Client: The target is a DUF1320 domain-containing protein from Alphaproteobacteria: MAYADQSAMEKRFKDLELIELTNQDDPHAATVNAAELQVALDDASAEIDAMLGSRYPVPLNPAPAVIERLCCDIARYLLFSGKAPEEVQKRYDDAHKLLKRMATGDVALGSEVVANNTGPTFQAHPLAFNEKELFS

The starting binder is a nanobody, numbered sequentially: EVQLAESGGGLVEPGGSLRLSCAASGRIDRIIFMGWGRQAPGKQRELVATIVRGGFTFYVDSVKGRFTISRDNAKNTVYLQMNSLKPEDTAVYYCNAAVRRRGGELQKSWGQGTQVTVSS

Where does it sit?

Consultant: On a mostly helical surface, with an acidic stretch (D42, D43, E47, D49), a nonpolar patch around A50 and M51, and a run through Y92, H96, K100 and A103. Every structure, gain, loss and tie here is computed rather than measured. Each mutant is compared with the parent, the best design so far.

Client: Binder F56 in CDR2 rests on target H96, while R100 in CDR3 forms a salt bridge with target D43 and hydrogen bonds to the V39 backbone. Do F to T at position 56 and R to L at position 100 tend to improve or spoil binding?

Consultant: They are predicted to spoil it badly. No reliable pose emerges. Losing either the ring or the charge could be responsible.

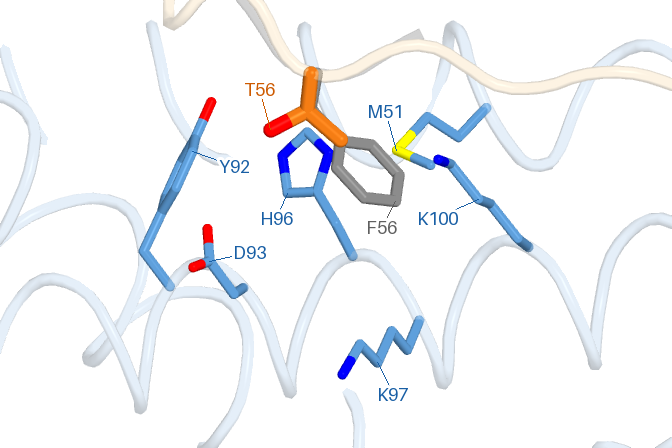
F to T at position 56 near target Y92 and H96, with the old side chain gray, the new one orange and target residues blue. Throughout, dashed lines are the polar contacts of just the one model drawn; only those that persist from model to model count as bonds in the text.

Client: The backbone of binder G54, in CDR2, hydrogen bonds to target Y92. How would G to A at position 54 fare?

Consultant: Likely on par with the parent, which stays. The pose shifts and alanine leans on Y92, perhaps making up for the lost bond.

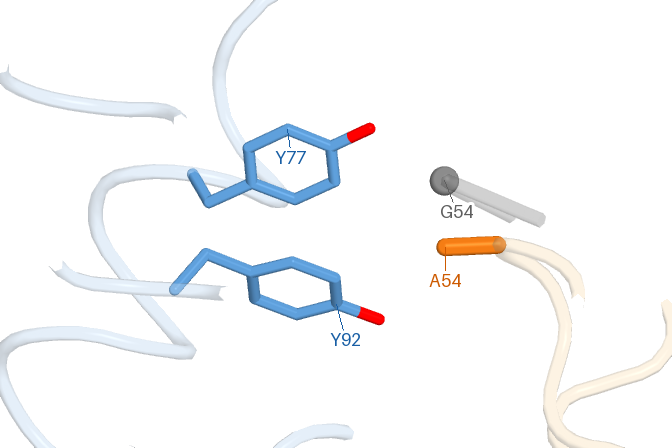
G to A at position 54, with target Y77 and Y92.

Client: Binder F33 in CDR1 lies against target A50. Does F to T at position 33 make a poorer binder?

Consultant: No, it is predicted to be better, and becomes the parent. The binder resettles, with threonine touching target E47 as well as A50. A small polar side chain may suit this acidic edge better than a ring.

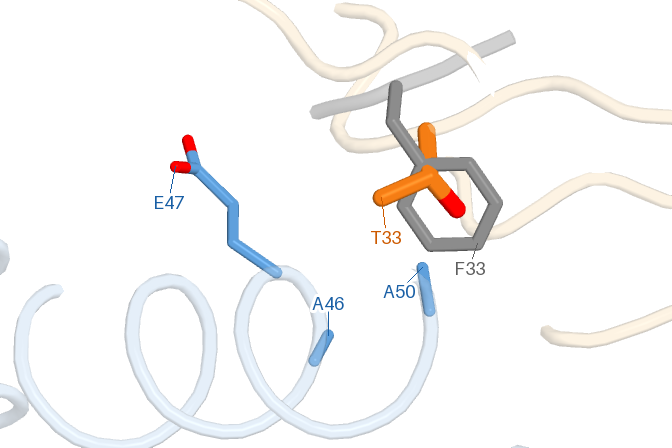
F to T at position 33, with target A46, E47 and A50.

Client: Its CDR1 neighbor I32 packs against target D43. With I to D at position 32, does the binder retain less affinity?

Consultant: Yes, less is predicted. Aspartate finds no lasting partner, probably because the acidic surface repels it. As the pose moves, binder R30 swaps its salt bridge from target D43 to D42, binder R53 pairs with D43, and binder V52 meets A46. Binder T33 loses both its partners.

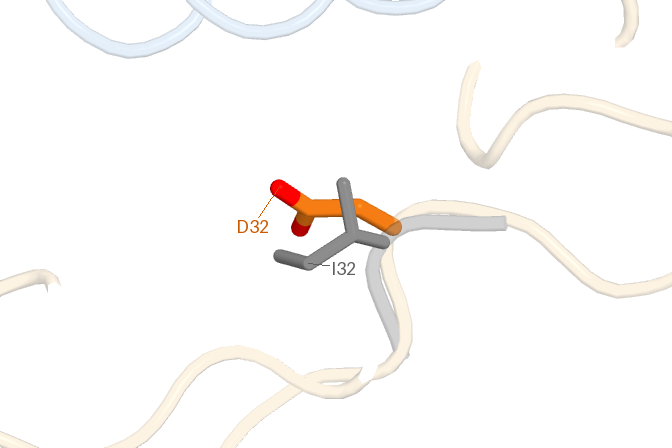
I to D at position 32, with the old binder laid onto the new pose and no target residue near enough to draw.

Client: In this parent, binder F56 contacts target Y92, D93 and H96. Does F to Y at position 56 help or hurt?

Consultant: It seems to do neither in the predictions, so phenylalanine stays. Tyrosine keeps those partners in a shifted pose and hydrogen bonds to D93. That bond may merely repay the cost of taking the hydroxyl out of water.

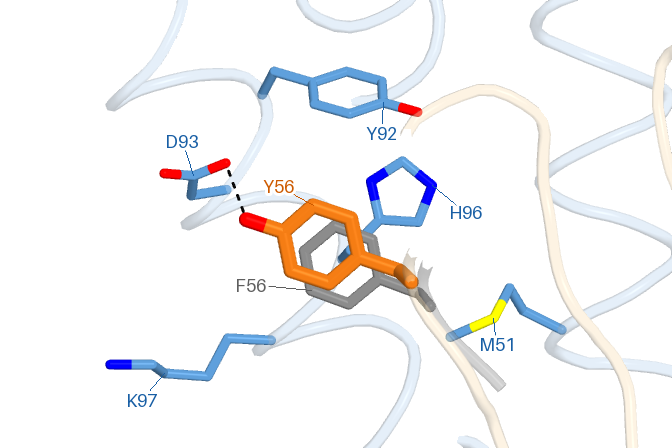
F to Y at position 56, with target Y92, D93 and H96.

Client: Were that same ring replaced through F to L at position 56, how would the mutant fare?

Consultant: Likely worse than the parent. It has no dependable pose. Being hydrophobic is apparently not enough, and branched leucine may lack the reach or shape.

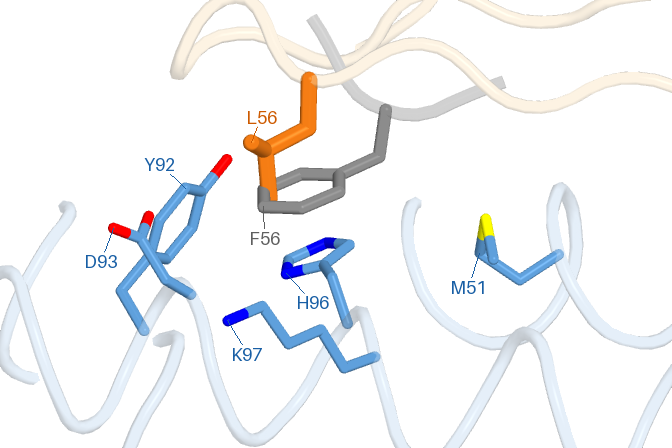
F to L at position 56, with target M51, Y92, D93 and H96.

Client: Binder V52 in CDR2 touches target E47 and M51. Do V to T at position 52 and F to S at position 56, replacing the ring beside target H96, make a poorer binder?

Consultant: Yes, a poorer one by prediction. The pose changes, both new residues meet H96, and serine hydrogen bonds to it. Binder G54 loses its bond to target Y92. The polar pair probably gives up too much nonpolar packing, though their effects cannot be separated.

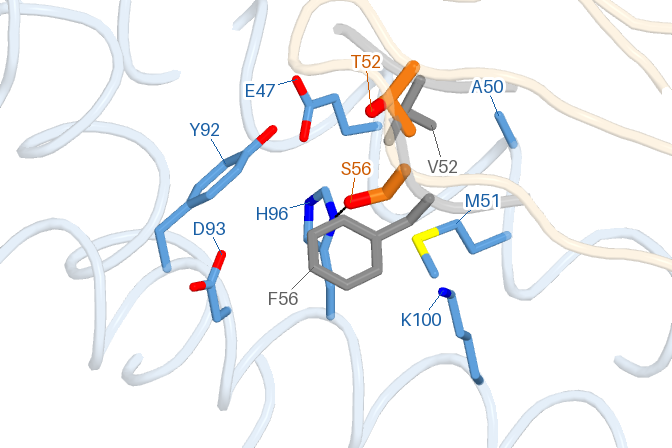
V to T at position 52 and F to S at position 56, with target E47, M51 and H96.

Client: Binder F58 in CDR2 sits on target S54 and A103, and binder L106 in CDR3 grazes target D42, D43 and A46. Do F to Y at position 58 and L to F at position 106 leave less affinity?

Consultant: Yes, far less is expected, and no convincing pose forms. Both edits add bulk, so crowding is plausible at either position.

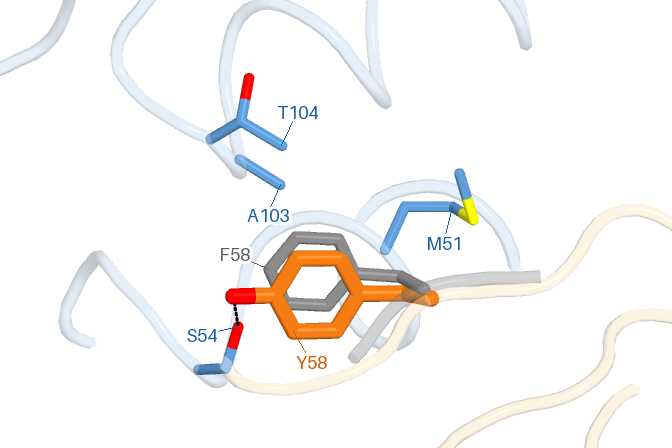
F to Y at position 58, with target M51, S54 and A103.

Client: Binder G54 still bonds to target Y92 through its backbone. Does G to S at position 54 tend to improve or spoil binding?

Consultant: It is predicted to improve it, giving a new parent. Serine both packs and hydrogen bonds with Y92, although the shift parts binder V52 from target M51 and binder F56 from target D93. Since alanine only tied, the hydroxyl probably matters.

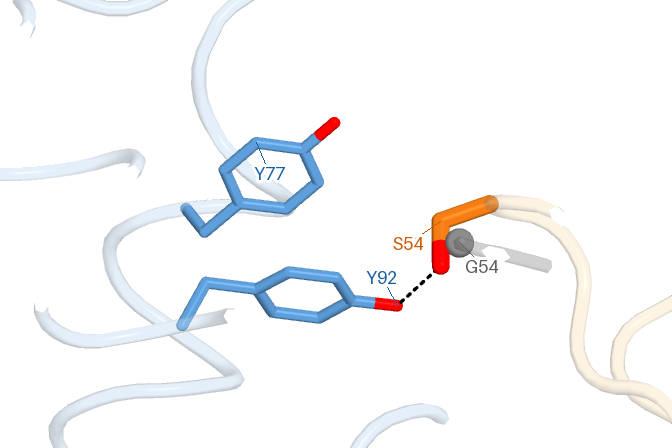
G to S at position 54, with target Y77 and Y92.

Client: With that serine on target Y92, binder F56 now covers target M51, H96 and K100. How would S to M at position 54 fare alongside F to N at position 56?

Consultant: Likely worse than the parent. Methionine reaches target Y77 and Y92 without a hydrogen bond, while asparagine bonds to H96 but leaves M51 and K100. The binder moves, and its T33 loses target E47. Either the missing hydroxyl or the reduced packing at 56 could explain the drop.

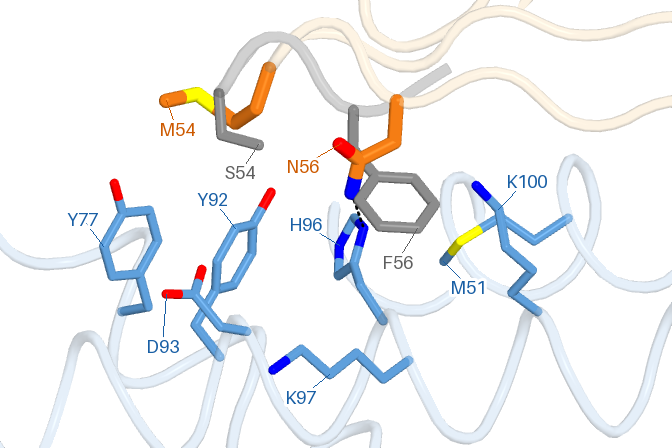
S to M at position 54 and F to N at position 56, with target Y77, Y92 and H96.

Client: Binder V52 now meets target E47 and H96, and its CDR2 neighbor R53 only brushes target D43, E47 and L78. Do V to L at position 52 and R to Y at position 53 make a poorer binder?

Consultant: Yes, the predictions make it poorer. Despite a shift, leucine keeps valine's partners, and tyrosine skims E47 and L78. The contacts explain little, though losing a positive charge near acids may count.

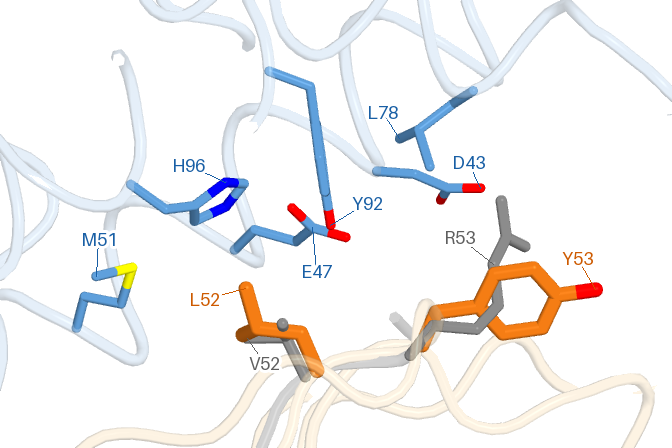
V to L at position 52 and R to Y at position 53, with target E47, L78 and H96.

Client: Binder R100 keeps its salt bridge to target D43, which R53 lightly touches. Does the binder retain less affinity with R to M at position 53 and R to K at position 100?

Consultant: Yes, much less is predicted, with no trustworthy pose. Lysine keeps the charge but lacks arginine's forked hydrogen bonding group. That may matter, but so may neutralizing position 53.

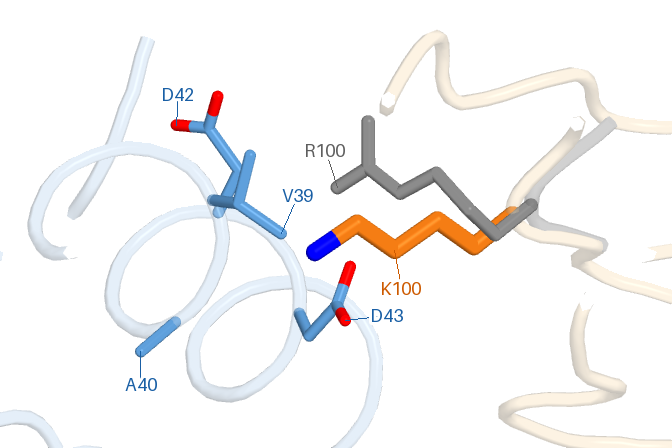
R to K at position 100, laid onto the parent's pose, with target V39, D42 and D43.

Client: Binder F58 now contacts target S54, K100, A103 and T104. Does F to W at position 58 help or hurt, together with R to V at position 53 beside the target's acids?

Consultant: The pair is predicted to hurt severely, and the binder has no reliable placement. Tryptophan may be too large, though the lost arginine could contribute.

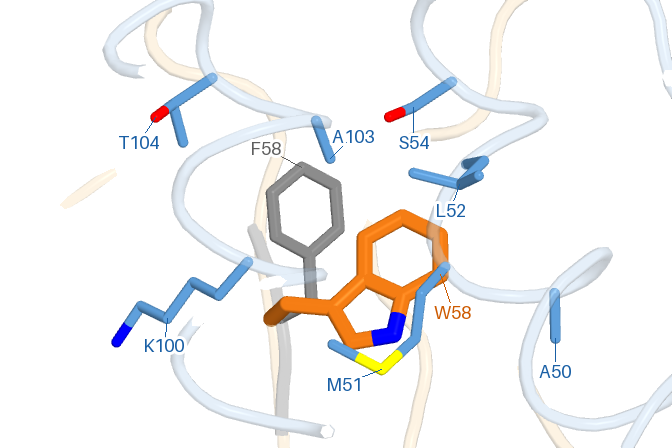
F to W at position 58, laid onto the parent's pose, with target S54, K100, A103 and T104.

Client: How would R to V at position 53 fare alone, given arginine's faint contact with target D43, E47 and L78?

Consultant: Likely worse than the parent. The pose holds, with valine just grazing E47 and L78, so arginine may offer electrostatic attraction without close packing. The drop is milder than with tryptophan added, suggesting that the larger ring does its own harm.

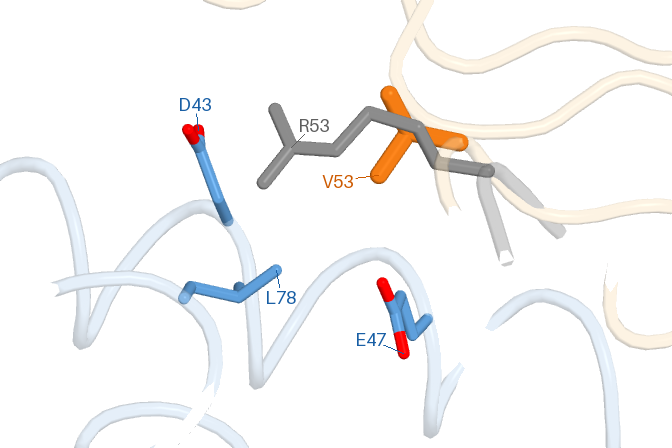
R to V at position 53, with target D43, E47 and L78.

Client: Binder F56 and F58 both press on target K100, with F56 also on M51 and H96, and F58 on S54, A103 and T104. Do F to M at position 56 and F to I at position 58 make a poorer binder?

Consultant: No, a better one is predicted, and both edits carry forward. Methionine keeps its predecessor's partners, while isoleucine packs on target M51, K100 and A103. In the adjusted pose, binder V52 trades target E47 for M51, binder S54 moves its hydrogen bond from target Y92 to H96, and binder T57 gains a backbone hydrogen bond to target K100. Slimmer side chains may let CDR2 settle closer, but neither edit can be credited alone.

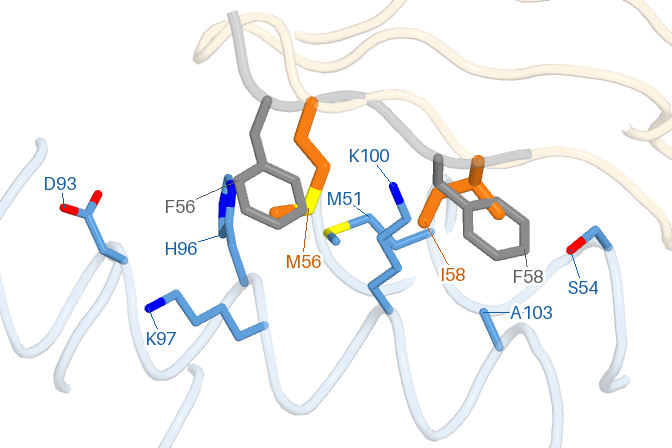
F to M at position 56 and F to I at position 58, with target M51, H96, K100 and A103.

Client: Which design is best overall?

Consultant: That mutant, carrying T33, S54, M56 and I58, has a confidently modelled interface and is predicted to bind far better than the start: EVQLAESGGGLVEPGGSLRLSCAASGRIDRIITMGWGRQAPGKQRELVATIVRSGMTIYVDSVKGRFTISRDNAKNTVYLQMNSLKPEDTAVYYCNAAVRRRGGELQKSWGQGTQVTVSS

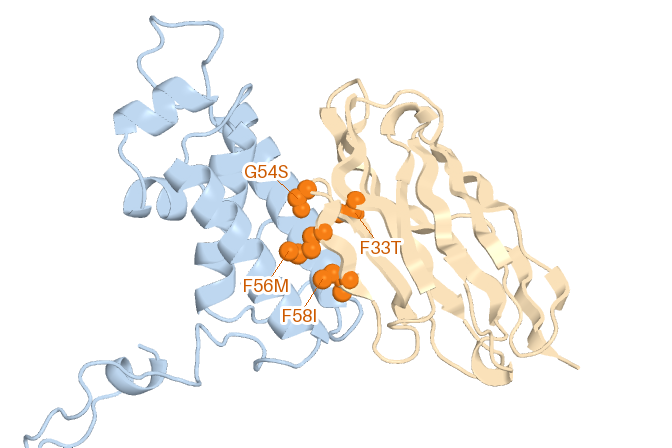
The final complex, with the target pale blue, the binder pale orange and side chains that differ from the start as orange spheres.

Client: What does this target want from a binder?

Consultant: The predictions favor positive charge facing its acids: binder R30 and R100 on target D43, binder K108 on target D49, and arginine kept at 53. They favor threonine at binder position 33 beside target E47 and A50, and serine at 54 beside target Y92 and H96. Around target M51, K100 and A103, they favor nonpolar packing from binder V52 and the M56 and I58 pair.

They disfavor aspartate at binder position 32, leucine at 56 and valine at 53. Small polar residues at 56, larger rings at 58 and replacements for R100 also look unfavorable, though those appear only alongside other edits.